# Minibinder substitutions against a bacterial PD(D/E)XK endonuclease domain-containing protein

Target: MKKEQFTSWHVGVAAEAIAAAQFARCGVAVSVQYGADQPEYDLVVVEGDQILKVSVKGSKDGGWGLTQSYKKGRDYHEATQAWLEAHGKKTIFCLVQFKGVELGEMPRVYLATPSEIATVLDSSRAGNGDTILHEYKEWSDKGVAAGTIDQIPSSWVFSEERLREMLDKHS

Starting binder (81 residues): MRTIYDIVEEFPEEDKENGRRLIVMLEQFEEETGEEGIPAAQDFKADVWLNGADEIKELGAELMTEYEDLLYEQEAEAAAQ

The starting binder docks mainly through helices 3 and 4. Helix 3 lies against target Q68, K71, Y76 and I132, while helix 4 brings acidic side chains to target R125. All structures and outcomes here are computed predictions, with no experimental check. Each mutant is made from and compared with the working design, the best one so far.

## 1. A46M

A46M is predicted to be severely damaging. Binder A46, in helix 3, rests against target Q68 and K71, and the mutant has no reliable docking position. Methionine is probably too long for this space.

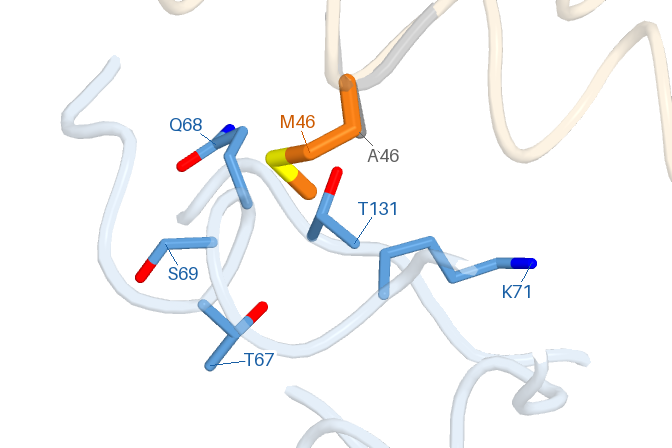
A46M overlaid on the earlier pose near target Q68 and K71, with the old side chain gray, the new one orange and target residues blue. The close-ups each come from a single predicted structure, whose polar contacts are dashed; the text goes by what most predictions agree on, which may be fewer bonds.

## 2. E10R+L50F

This pair gives a large predicted loss. Binder E10 grazes target K142 and binder L50 touches target S69, but the mutant cannot be placed with confidence. Charge repulsion or the bulkier ring could be responsible.

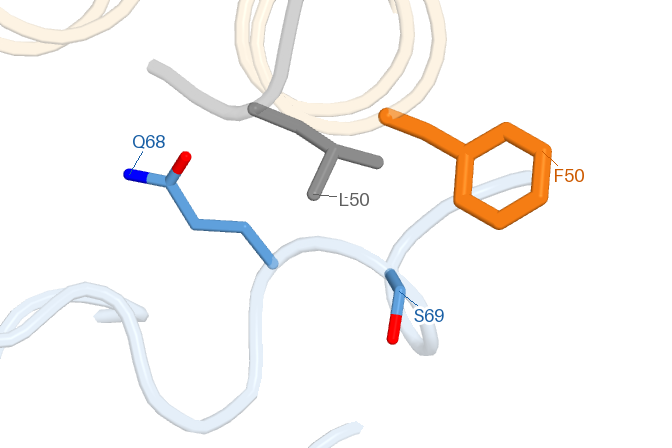
L50F near target Q68 and S69.

## 3. E31K+E35L

E31K+E35L is predicted to weaken binding greatly, and docking becomes uncertain. Binder E31 has no lasting target contact, and loop residue E35 only brushes target K72 and G73. These contacts do not explain the result.

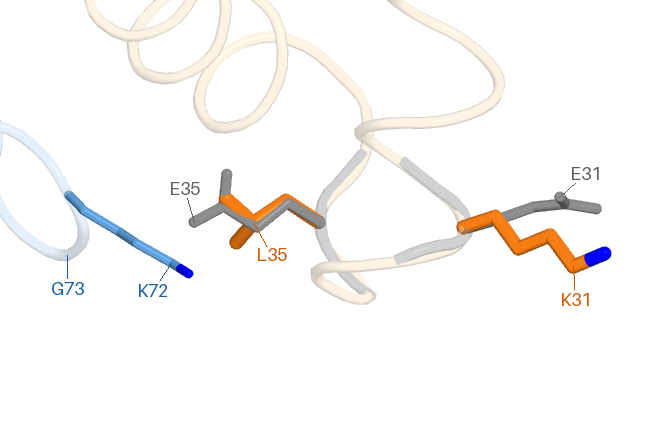
E31K+E35L overlaid on the earlier pose near target K72 and G73.

## 4. Q42L+A46S

The predicted effect of Q42L+A46S is strongly negative, with no dependable pose. Leucine cannot make binder Q42's hydrogen bond to target K71, and serine puts a hydroxyl into the packing against target Q68. Either could matter.

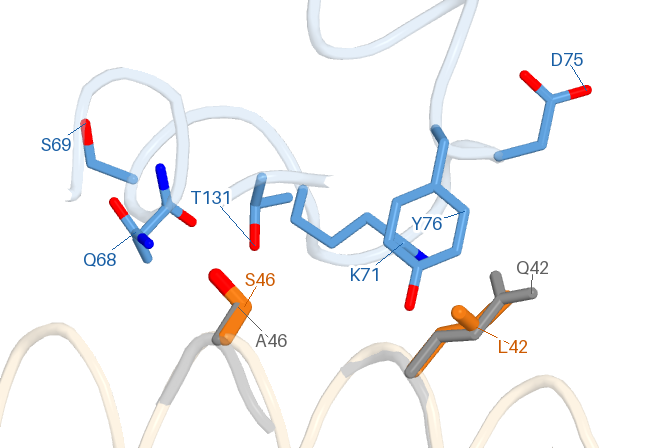
Q42L+A46S overlaid on the earlier pose near target Q68, K71 and Y76.

## 5. E68W

E68W brings a large predicted loss. Binder E68, in helix 4, forms a salt bridge with target R125 and a hydrogen bond with target Y76. Tryptophan adds bulk and removes the charge, which may be why no clear pose emerges.

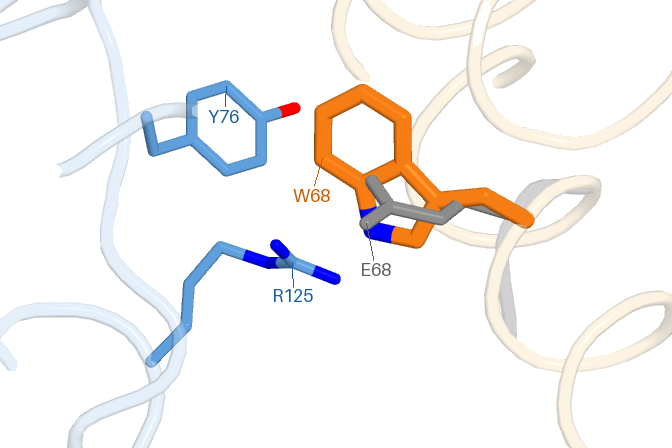
E68W overlaid on the earlier pose near target Y76 and R125.

## 6. K45R+D69G

K45R+D69G is predicted to strengthen binding greatly and becomes the working design. Like the lysine, binder R45 pairs with target D130 while sitting near the positive target R125. Binder G69 gives up the aspartate's salt bridge to R125 and only skims target V144.

The binder shifts: its W49 gains a hydrogen bond to target D61 and packing on H134, while its A46 moves from target K71 to I132. This reseating may explain the gain, but neither substitution can be credited alone.

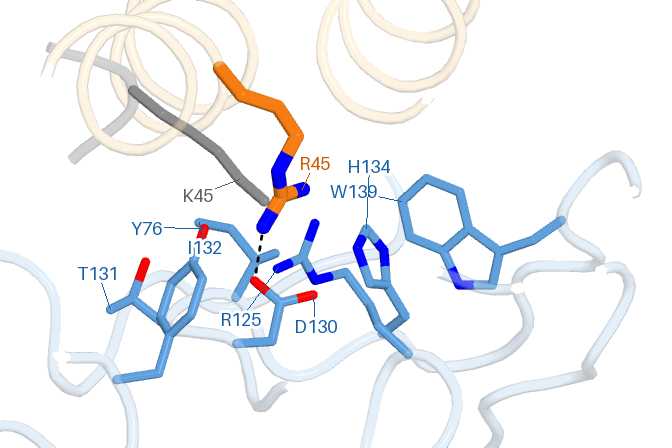
K45R near target R125, D130, I132 and W139.

## 7. E35K+K57R

This mutant is predicted to be highly damaging and has no convincing pose. Binder E35 is marginal to the interface, while binder K57 forms a salt bridge with target D61. Arginine keeps that charge, so the contacts offer no clear explanation.

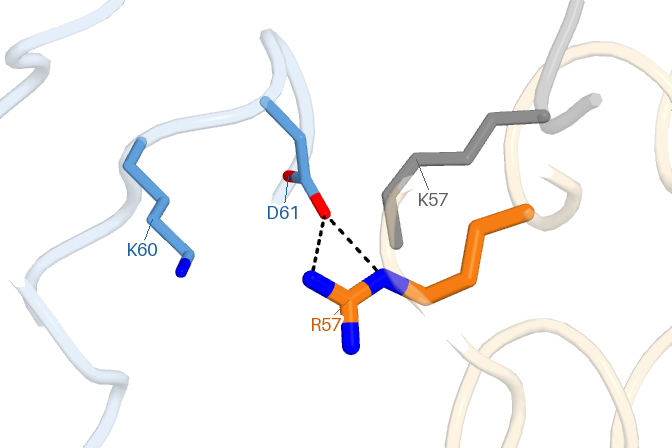
K57R near target K60 and D61.

## 8. D43K+A46M

For D43K+A46M, the predicted effect is strongly negative. The binder docks differently, with neither new residue in steady contact. Lysine replaces the acidic partner of target K71 with a like charge, and methionine may crowd target Q68 and I132.

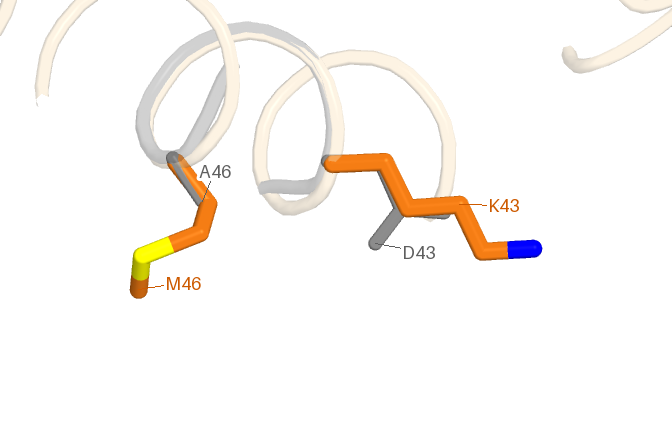
D43K+A46M, with the earlier binder overlaid on the mutant's pose.

## 9. K57E+E62P

K57E+E62P is predicted to weaken binding sharply, leaving the pose unresolved. Binder E57 would face the like charge of target D61. Proline removes binder E62's salt bridge to target K137 and hydrogen bonding to S140, and may also distort helix 4.

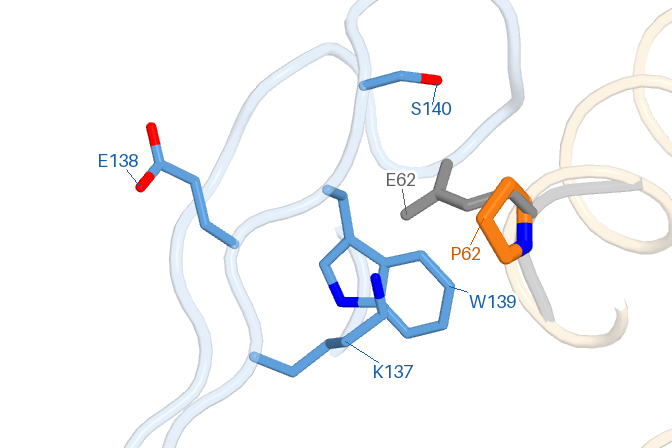
E62P overlaid on the earlier pose near target K137 and S140.

## 10. W49I+E68T

A large predicted loss follows W49I+E68T. The binder adopts another pose, where neither residue holds onto the target. Isoleucine lacks the broad ring that covers target I132 and H134 and the NH that bonds to target D61. Threonine cannot form a salt bridge with target R125.

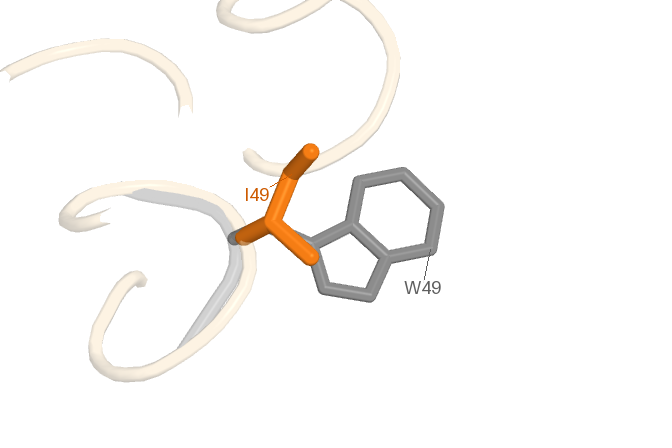
W49I, with the earlier binder overlaid on the mutant's pose.

## 11. E58D+E68K

E58D+E68K is predicted to be very damaging. The shorter binder D58 no longer pairs with target K99 and K137, and binder K68 loses target R125, plausibly through repulsion. The pose shifts, also breaking helix 3's polar links to target K71 and D61.

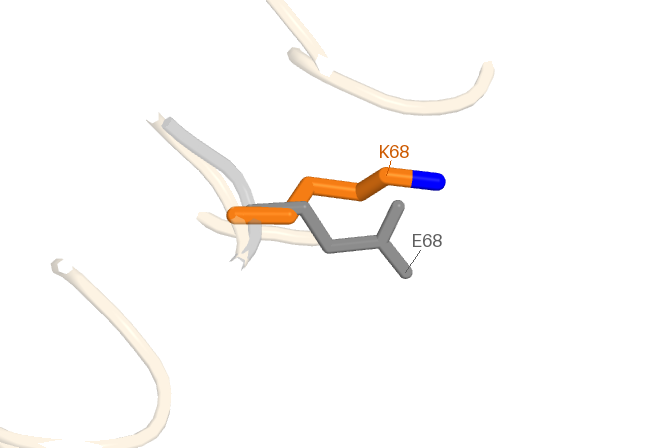
E68K, with the earlier binder overlaid on the mutant's pose.

## 12. A61T

The predicted effect of A61T is strongly negative. Binder residue 61, in helix 4, still touches target W139, but binder A46 and L50 leave target I132, and binder W49 loses its hydrogen bond to target D61. The branched threonine may wedge the surfaces apart.

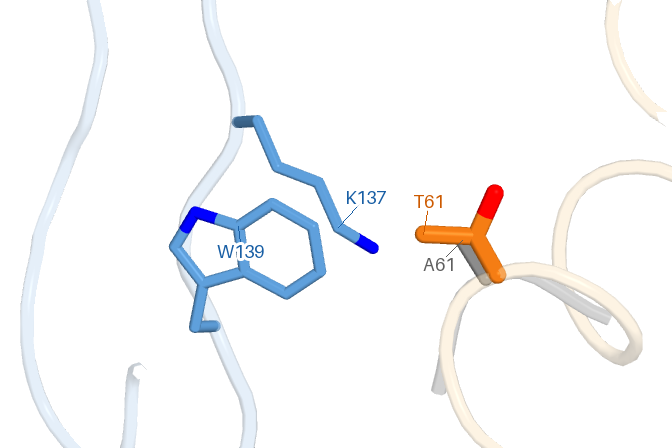
A61T near target K137 and W139.

## 13. Q42F

Q42F gives a large predicted loss, with no reliable placement. Binder Q42 lies against target K71 and Y76 and hydrogen-bonds to the lysine. Phenylalanine, like leucine earlier, cannot make that bond, suggesting a need for a polar tip.

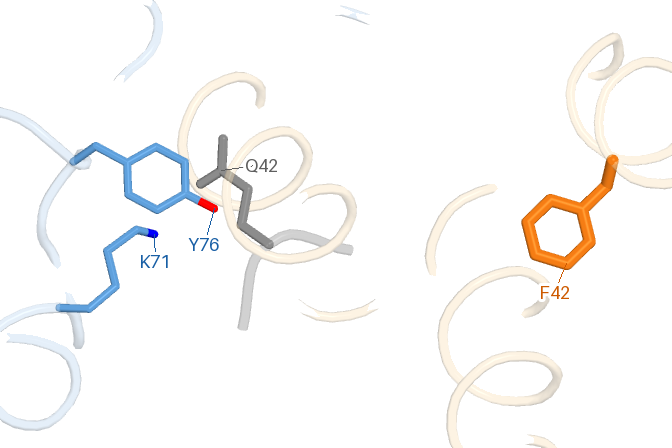
Q42F overlaid on the earlier pose near target K71 and Y76.

## 14. E35A+E68Q

This combination is predicted to weaken binding substantially, and its docking is uncertain. Binder E35 only grazes target K72. Glutamine keeps binder E68's size but not its charge, making the missing salt bridge to target R125 the likelier cause.

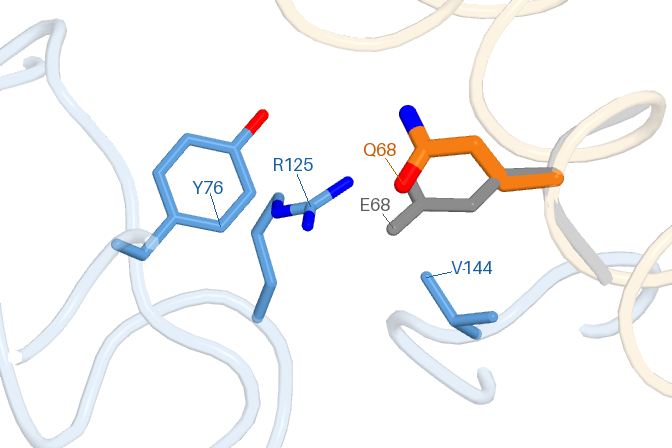
E68Q overlaid on the earlier pose near target Y76, R125 and V144.

## 15. E62N+E68Q

E62N+E68Q is predicted to be severely damaging, without a trustworthy pose. It neutralizes the binder's partners for target K137 and R125, and asparagine may be too short to reach target S140. Their separate effects are unknown.

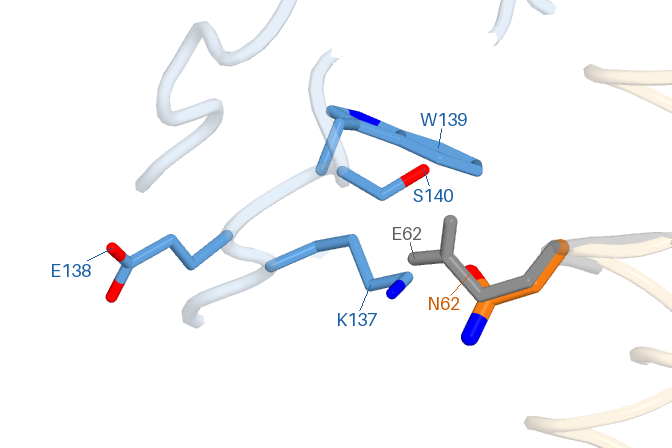
E62N overlaid on the earlier pose near target K137 and S140.

## 16. R45A+E68F

The outcome for R45A+E68F is a large predicted loss. The salt bridges to target D130 and R125 disappear, and the binder settles elsewhere with neither residue engaged. Alanine is probably too short to reach D130, and phenylalanine offers R125 no countercharge.

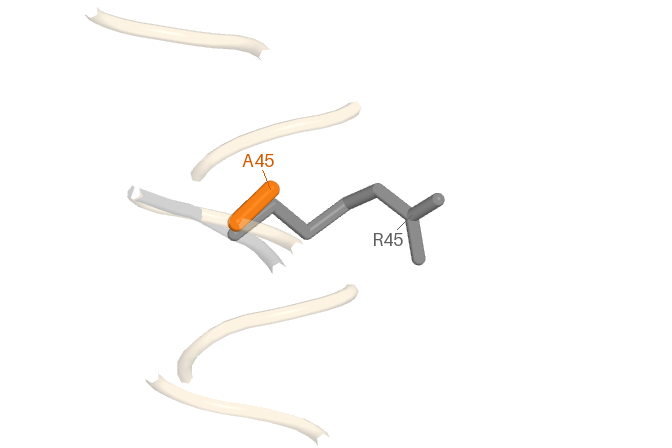
R45A, with the earlier binder overlaid on the mutant's pose.

## 17. E58Q

E58Q is predicted to weaken binding, though less than the preceding losses. Binder E58's salt bridges with target K99 and K137 give way to a hydrogen bond with K137. Since the size barely changes, the charge appears to matter.

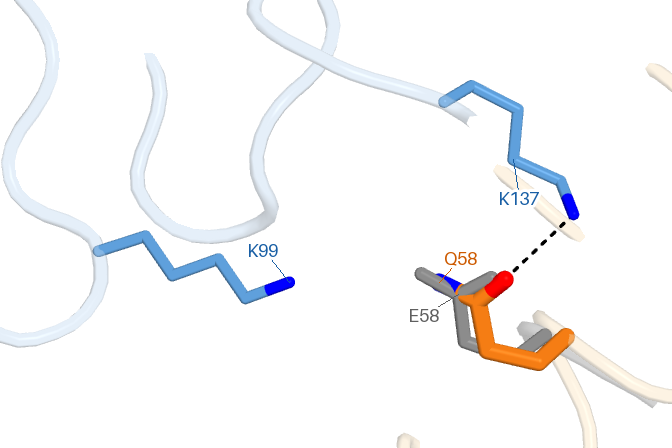
E58Q near target K99 and K137.

## 18. R45Y

R45Y is predicted to be highly advantageous and becomes the working design. Binder Y45 replaces the salt bridge to target D130 with hydrogen bonds to D130 and H134, and packs against target D130, I132 and W139. The neutral ring probably fills this site better while relieving repulsion from target R125.

Elsewhere, binder D43 trades target K71 for a hydrogen bond to Q68, and binder A46 leaves target I132. Binder E62 and T65 gain packing on target S140 and V144, respectively.

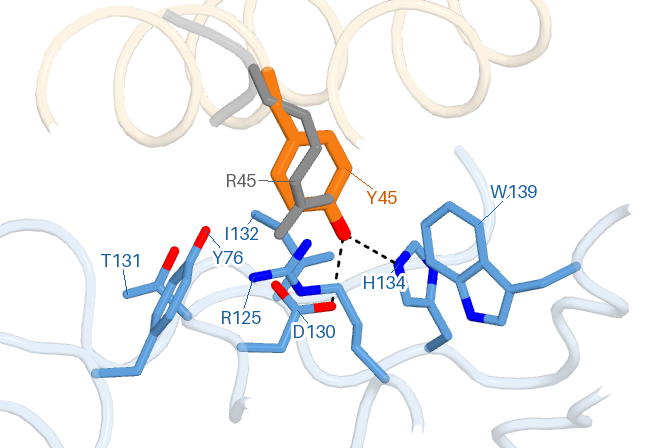
R45Y near target R125, D130, I132, H134 and W139.

## The final design

The best design overall carries K45Y+D69G relative to the start. It shows a large predicted gain and a confidently modelled interface.

Final sequence: MRTIYDIVEEFPEEDKENGRRLIVMLEQFEEETGEEGIPAAQDFYADVWLNGADEIKELGAELMTEYEGLLYEQEAEAAAQ

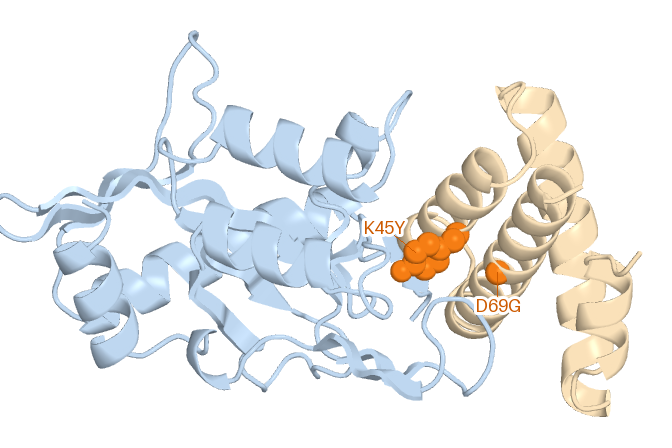
The final complex, with the target pale blue, the binder pale orange and side chains that differ from the start as orange spheres.

## What this target wants

The predictions favor aromatic side chains with hydrogen-bond donors on binder helix 3. Y45 engages target D130, I132, H134 and W139, while W49 covers I132 and H134 and bonds to target D61. Binder L50 adds packing on I132, and Q42 supplies a polar partner for target K71. The tyrosine is supported by a single substitution, whereas W49 and L50 change only alongside other residues.

On helix 4, the predictions favor complementary charges: binder E58 and E62 for target K137, binder E68 for target R125, and binder K57 for target D61. Single substitutions support the glutamates at 58 and 68, and every mutant replacing E68 is a predicted loss. Binder G69 is retained, though its own contribution is unknown.

Alanine is favored at binder positions 46 and 61, against target Q68 and W139. The predictions argue against enlarging these residues, putting a hydrophobic side chain at binder position 42, or neutralizing or reversing the charges at binder positions 57, 58, 62 and 68.